# Designing a minibinder for an EthD domain-containing protein

The target was an EthD domain-containing protein from Sphingomonadales.

Target sequence: MTVTVITLLKRREGMSREDFRDYYETSHRHIGEKVLSGYATRYVRRFLTPTDGVDQTCDADVVMEIDFPDEATRDACFAAMGDPETIAMIVEDEKKLFDRSRIRTFSVTEAVSDLPPVG

Starting binder sequence: EEEEEEEEEEEEEELRIRYLEEMLEMMAILRAIYEYLEKNGLSPELQNTIRKFLEFLQKKYEEFDISQLEFLMVKARAKKLVEEFIEVISQ

The predicted pose of the binder on its target:
């Protein structure tokens, strides 16, 4: 059974949404791909824009999803990331784009509706 | 608005303190494991791994700066090291 981890992320102070997305996708993403390879089956970044155009302090800028094939693989991945050299590399790059006090990670229980096809 | 920002900072600080307190408990456990391995001459590789991890955790504690995601990684690593210790003493 697929296991999903969601992380809510906020760009650091002084960074525009555009610069944040550009850095994430041109630099930080590669770190994520490196540490998740061999463990995760899916690595998704969903960049958020308020639909009313109004930024609020409580808003996240990204919903990041990581899918694993099972809990054991998820746990092994996180344990591997907890290697001091690996975590230092991750944290050093996080400081370049995220407000690290706003990083929040969640386990997911998914409920899905069956809806008729569109169109 | 200023009041909401101050409340959020206090909540974040309290959460960070909780993570650091849990990290101290984790360090105490790993320190006991390290001492046991050293005293009994068991698994020099695991001894070295735990010692380096404890040094890292001590620095993180002193910096007073840990994210929830970072804490999750650290916790998963500590759990794996405990499991490796159990395997060593079960041989």
């Amino acid at each position: 059974m697929t296991v999903t981890v969601i992380t809510l992320l906020k760009r650091r102070e002084g960074m525009s949404r555009e610069d944040f997305r550009d850095y994430y996708e041109t630099s930080h993403r590669h770190i994520g791909e490196k540490v998740l390879s061999g463990y995760a089956t899916r690595y998704v970044r969903r960049f958020l824009t308020p639909t009313d155009g109004v930024d609020q302090t409580c808003d996240a800028d990204v919903v990041m999803e990581i899918d694993f094939p099972d809990e054991a693989t998820r746990d092994a991945c996180f344990a591997a990331m907890g290697d001091p050299e690996t975590i230092a590399m991750i944290v050093e790059d996080e400081k370049k784009l995220f407000d690290r006090s706003r990083i929040r990670t969640f386990s997911v229980t998914e409920a899905v509706s069956d809806l008729p096809p569109v169109g | 608005e200023e009041e909401e920002e101050e409340e959020e900072e206090e909540e974040e600080e309290e959460l960070r303190i909780r993570y650091l307190e849990e990290m101290l408990e984790m360090m105490a456990i790993l320190r006991a494991i390290y001492e046991y391995l050293e005293k009994n001459g068991l698994s020099p590789e695991l001894q070295n791994t735990i010692r380096k991890f404890l040094e890292f955790l001590q620095k993180k504690y002193e910096e007073f700066d840990i994210s929830q995601l970072e804490f999750l990684m650290v916790k998963a690593r500590a759990k794996k090291l405990v499991e490796e210790f159990i395997e060593v003493i079960s041989q």

All structures and outcomes were computed, and none was tested by experiment.

## Helix 3 and the preceding loop

The first variant combined K60A, Q68A, L69V and E70P. Binder K60 lay near the like-charged target R100, Q68 hydrogen-bonded to the target T105 backbone, and L69 contacted target F78 and I103. E70 met target I87 and V91 and formed a salt bridge with R100. The mutations were predicted to be strongly destabilizing for binding. The hydrogen bond, that salt bridge and position 69's contact with F78 disappeared, and proline may also have distorted helix 3.

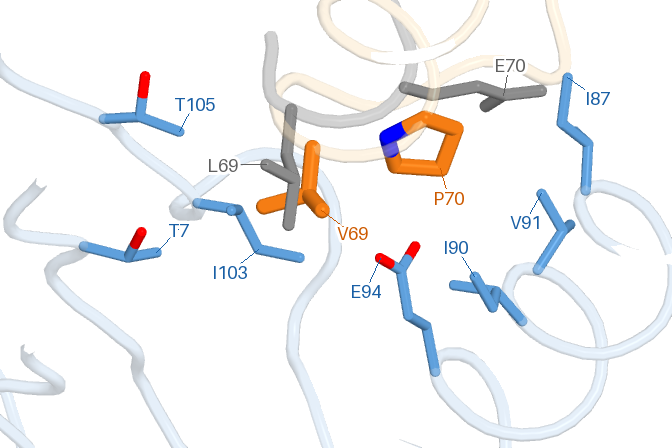
E70P and L69V with target I87, V91, E94 and I103, showing old side chains in gray, new ones in orange and target residues in blue. These views use one predicted model apiece and draw its polar contacts as dashes; only those that persist from model to model count as bonds in the text.

The next variant carried E8Y, Y19D, S67L and L69M. Besides L69, it replaced peripheral residues: E8 grazed target T57, Y19 target R104, and S67 target E94 and R100. Its predicted binding was inferior to that of the starting design. M69 traded target I103 for T105, while L67 settled against target R100, possibly displacing binder D65, whose salt bridge to that arginine was lost.

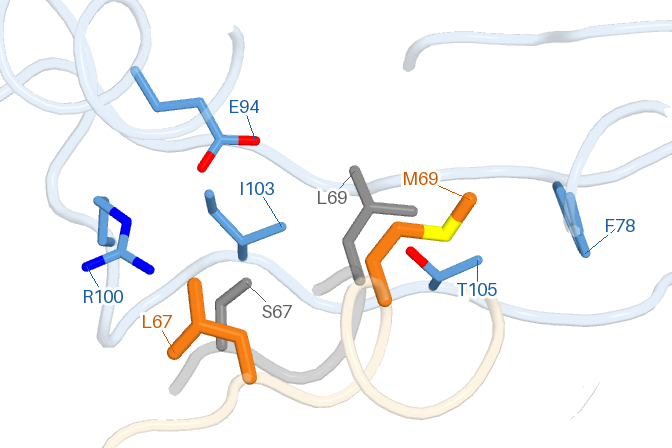
L69M and S67L with target F78, E94, R100, I103 and T105.

F56W, D65E, R77H and K79Y followed. Binder F56 rested on target P84 and I87, D65 paired with target R100, and K79 skimmed target D75. R77 formed a salt bridge with target D83 and a hydrogen bond to the target A79 backbone. The set was computed to be unfavorable for binding. W56 kept the same partners and H77 retained the hydrogen bond, but neither E65 nor H77 formed a salt bridge, which may explain the decline.

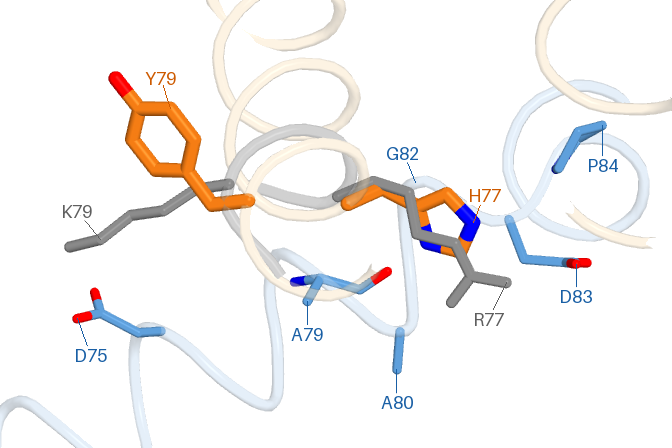
R77H and K79Y with target D75, A79, G82 and D83.

Another variant joined L15D, F56R, E70R and R77F, altering a marginal contact between binder L15 and target R104 along with the contacts at 56, 70 and 77. It was predicted to be a far looser binder, and no reliable complex emerged. Arginines facing nonpolar surface and target R100 were plausible liabilities, but no single mutation could be blamed.

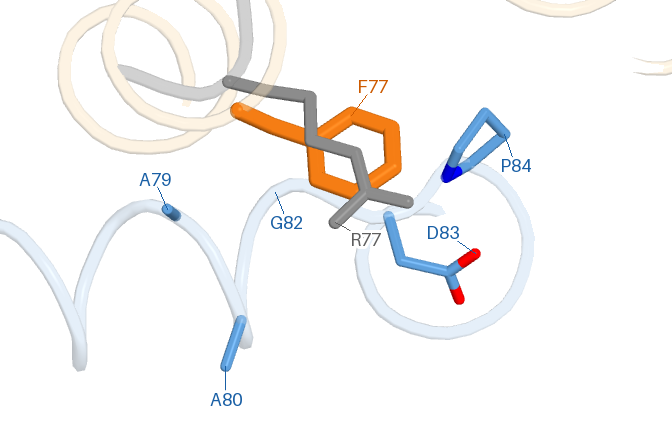
R77F with target A79, G82, D83 and P84.

Y19N and S67P changed residues that only brushed the target, at R104 and at E94 and R100, respectively. Bearing these substitutions, the binder was expected to bind less strongly. N19 made no lasting contact, and P67 leaned on target R100. As with L67, binder D65 lost its salt bridge and E70 lost target V91, suggesting that the loop's position mattered to its neighbors.

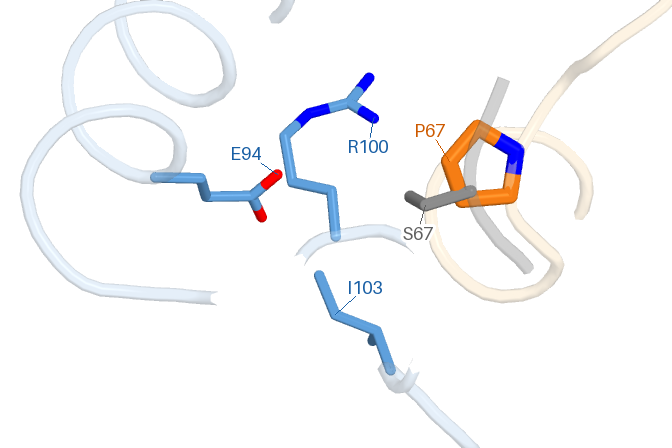
S67P with target E94, R100 and I103.

## The outer edge of helix 3

E5S replaced a residue with no persistent target contact, and V74F one that lightly touched target I87. The pair was modelled as strongly destabilizing for binding. F74 made fuller contact with I87, but binder R77 lost its hydrogen bond to target A79. The bulky ring may have shifted the helix, although the contacts did not fully explain so large a drop.

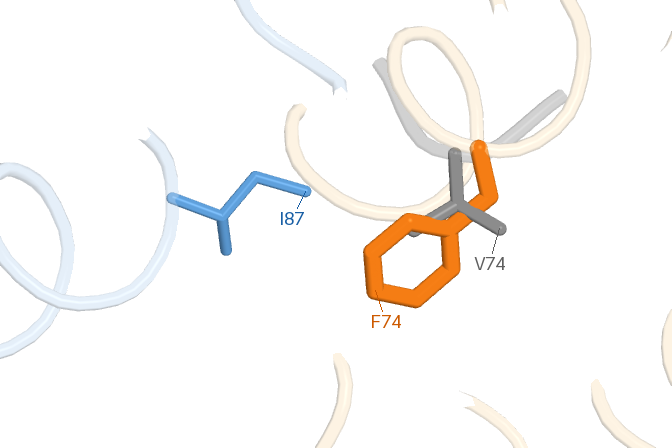
V74F with target I87.

E12A and R77Y were tried next. Binder E12 hydrogen-bonded to target S101, while R77 engaged target A79, G82 and D83. Predicted binding was superior to that of the starting design, and both mutations were carried forward. A12 made no stable contact, whereas Y77 lay across target G82, D83 and P84. Covering this surface with a flat ring may have outweighed the lost polar bonds, although tyrosine's contribution was not isolated.

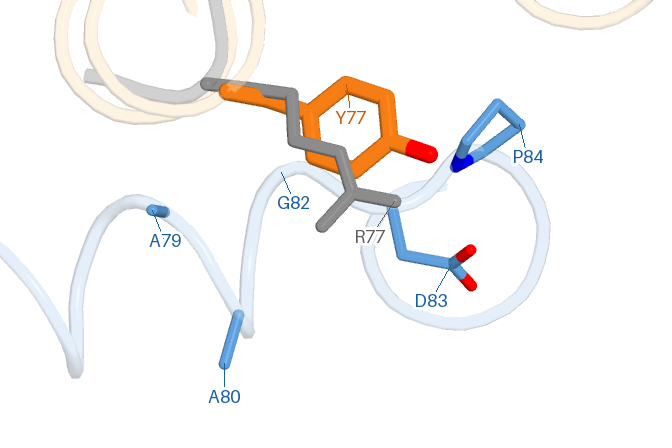
R77Y with target A79, G82, D83 and P84.

## The center of the interface and helix 2

I66V, L69M, E70D and L72M were all conservative mutations. Binder I66 grazed target R100, L69 contacted target F78, I103 and T105, and L72 shared F78 and T105. E70 still met target I87, V91 and R100. The set was predicted to be roughly neutral for binding and was not kept. Both methionines touched F78, and D70 retained the R100 salt bridge. Preserving this chemistry, with a new salt bridge from binder D65 to target K95, may have offset the lost packing at 70.

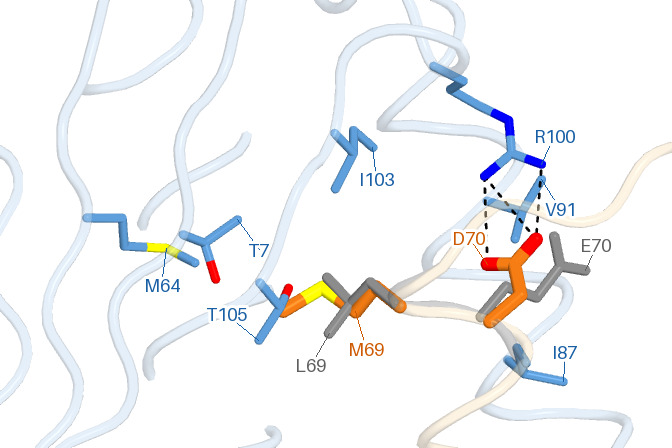
L69M and E70D with target T7, I87, V91, R100, I103 and T105.

The next variant comprised T49K, K60F, D65S and E84L. Binder T49 and E84 had no regular target partners, K60 sat near the positive target R100, and D65 paired with that arginine. It was predicted to bind more tightly than the best design so far, and all four mutations were retained. F60 covered target I87 and V91, S65 hydrogen-bonded to R100, and binder F56 additionally reached target A88. K49 and L84 stayed clear of the target. Exchanging charge repulsion for hydrophobic packing at 60 was a plausible, though unproven, source of the gain.

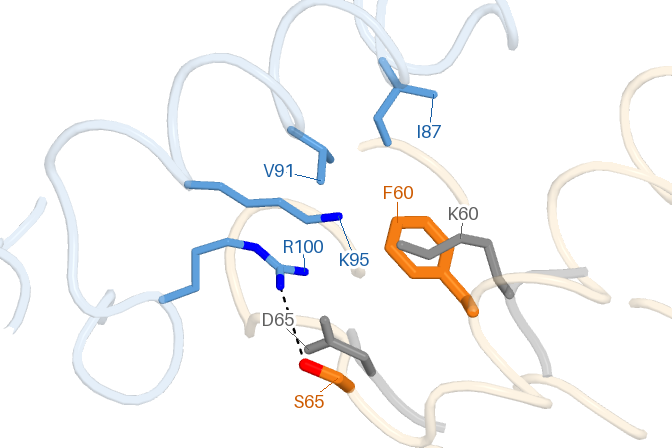
K60F and D65S with target I87, V91, K95 and R100.

M23L and Y61V altered residues that made no sustained contact with the target. With these substitutions, predicted binding strength was essentially unchanged, and neither was adopted. The new side chains also stayed off the interface, which probably accounted for the similar result.

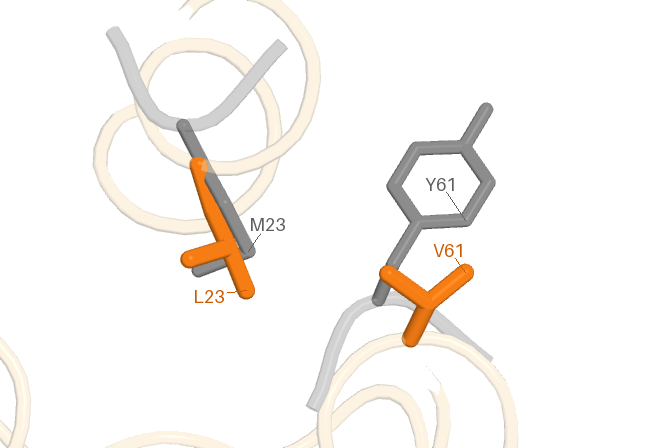
M23L and Y61V, with no target residue close enough to be drawn.

## The surface around target V91 and R100

S67D and E70L were combined. In the best design so far, binder S67 contacted target I103, while E70 touched target V91 and paired with R100 despite the nearby negative E94. The variant was computed to be destabilizing for binding. D67 took over the salt bridge but also lay near E94. L70 reached target I87 and V91, yet binder F56, F60 and L69 lost target A88, I87 and F78, respectively. The added packing seemed to come at the expense of existing contacts.

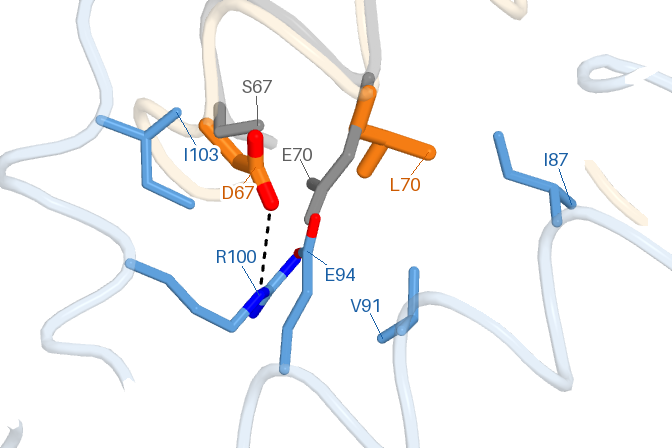
E70L and S67D with target I87, V91, E94, R100 and I103.

E70V was then paired with M73Y, replacing the same glutamate and a methionine nestled among target M81, I87 and I90. Modelled binding fell below that of the best design so far. V70 contacted target I87 and V91 but could not form a salt bridge. Y73 added target F78 while binder L69 lost it, suggesting that the larger ring competed for occupied space.

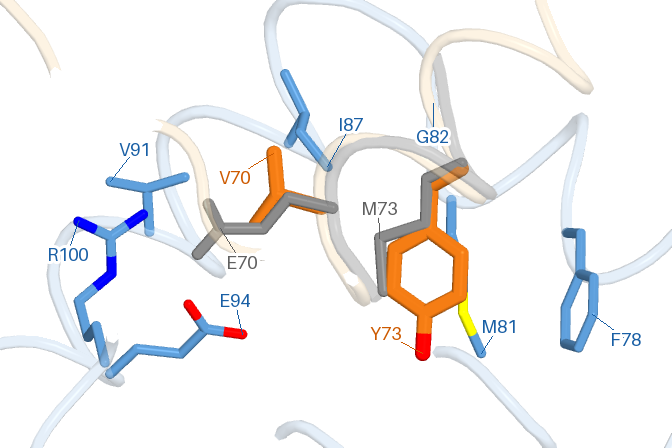
M73Y and E70V with target F78, M81, I87, V91 and R100.

## Contacts around target P84 and T105

F56Y and Y77I changed aromatic residues flanking target P84. Binder F56 also touched target I87 and A88, and Y77 target G82 and D83. The pair was predicted to be highly unfavorable for binding, and the binder could not be placed with confidence. A hydroxyl near nonpolar surface at 56, or loss of the ring at 77, could have been responsible.

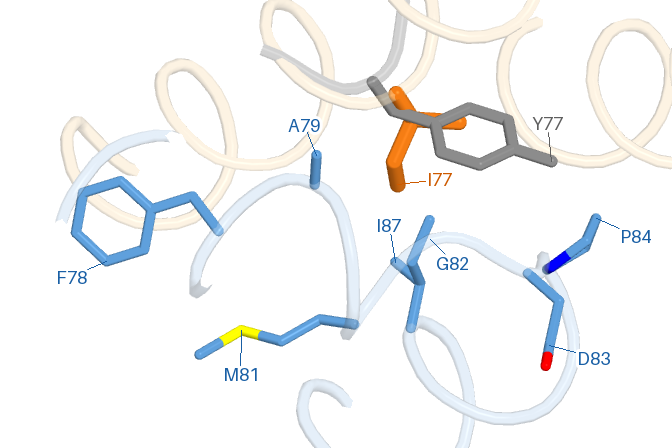
Y77I with target G82, D83, P84 and I87.

F56I, S65D, L69R and M73I came next. Binder F56 covered target P84, I87 and A88, S65 bonded to target R100, and L69 and M73 filled the hydrophobic surface from target I103 to I90. The variant was expected to be neither appreciably tighter nor looser, and was set aside. I56 kept P84 and I87, and I73 contacted target F78, M81 and I87. New salt bridges, from D65 to R100 and from R69 to target E94, may have compensated for reduced packing.

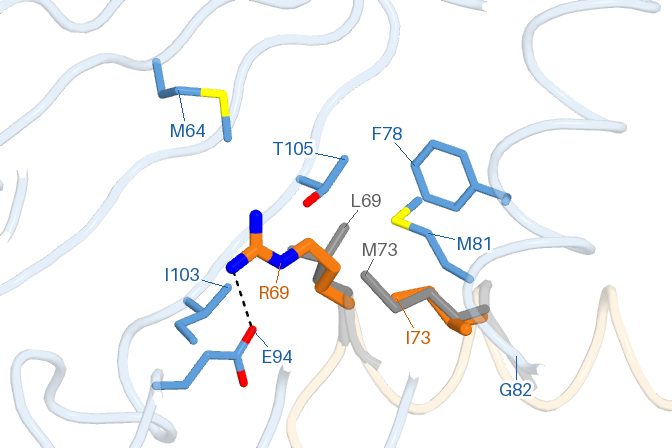
L69R and M73I with target F78, M81, E94, I103 and T105.

Q68M and E70L replaced polar contacts: Q68 hydrogen-bonded to target R104 and the T105 backbone, and E70 paired with target R100. Bearing these substitutions, the binder was predicted to bind much less strongly. M68 still touched R104 and T105, and L70 spread over target I87, I90, V91 and E94. Nonpolar contact apparently could not make up for the lost hydrogen bonds and salt bridge.

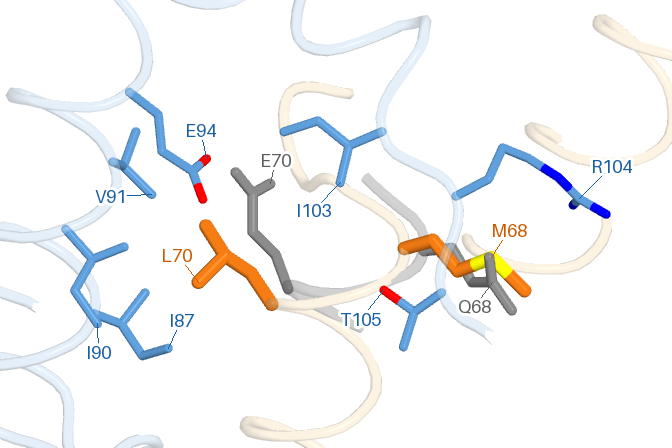
E70L and Q68M with target I87, I90, V91, E94, R104 and T105.

Another variant combined F53Y, F56I, E70D and Y77M. Binder F53, F56 and Y77 surrounded target P84, while E70 contacted target V91 and R100. The mutations were modelled as strongly destabilizing for binding. Y53 and M77 both lost P84, I56 kept only that proline, and D70 held the salt bridge but lost V91. Because F56I and E70D had each appeared in neutral variants, suspicion fell on positions 53 and 77, or on the combined loss of rings.

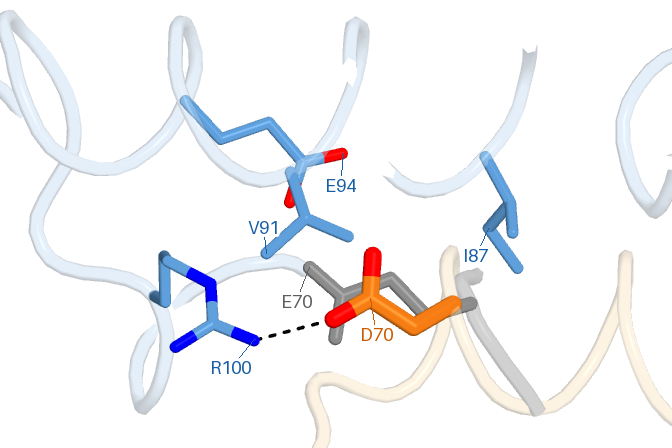
E70D with target I87, V91, E94 and R100.

## What the target wants from a binder

The best design overall carried E12A, T49K, K60F, D65S, Y77 in place of R77, and E84L. It was predicted to bind better than the starting design, through a confidently modelled interface.

Final binder sequence: EEEEEEEEEEEAEELRIRYLEEMLEMMAILRAIYEYLEKNGLSPELQNKIRKFLEFLQKFYEEFSISQLEFLMVKAYAKKLVELFIEVISQ

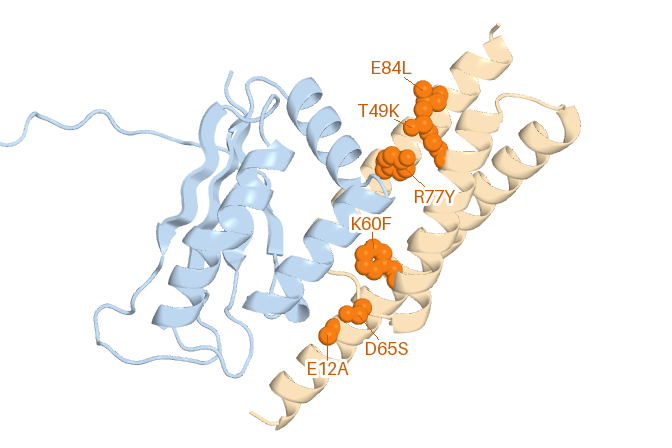
The final complex, with the target in pale blue, the binder in pale orange and side chains differing from the start as orange spheres.

The predictions favored hydrophobic coverage of the target's helical surface. Binder F53, F56 and F60 spanned target P84, I87, A88 and V91, with Y77 over G82, D83 and P84. Aliphatic side chains at binder 69, 72, 73 and 76 covered target F78, A79, M81, I90, I103 and T105. This group tolerated some substitution, including an arginine at 69 that reached target E94.

Polar partners were favored alongside this patch: glutamine at binder 68 for target R104 and T105, an acid at 70 and serine or aspartate at 65 for target R100, and a small serine at 67.

Although the mutations were always tried in combination, the predictions argued against trading the polar residues at 68 and 70 for nonpolar ones, placing proline in helix 3, adding bulky rings at 73 or 74, and removing several rings around target P84 at once.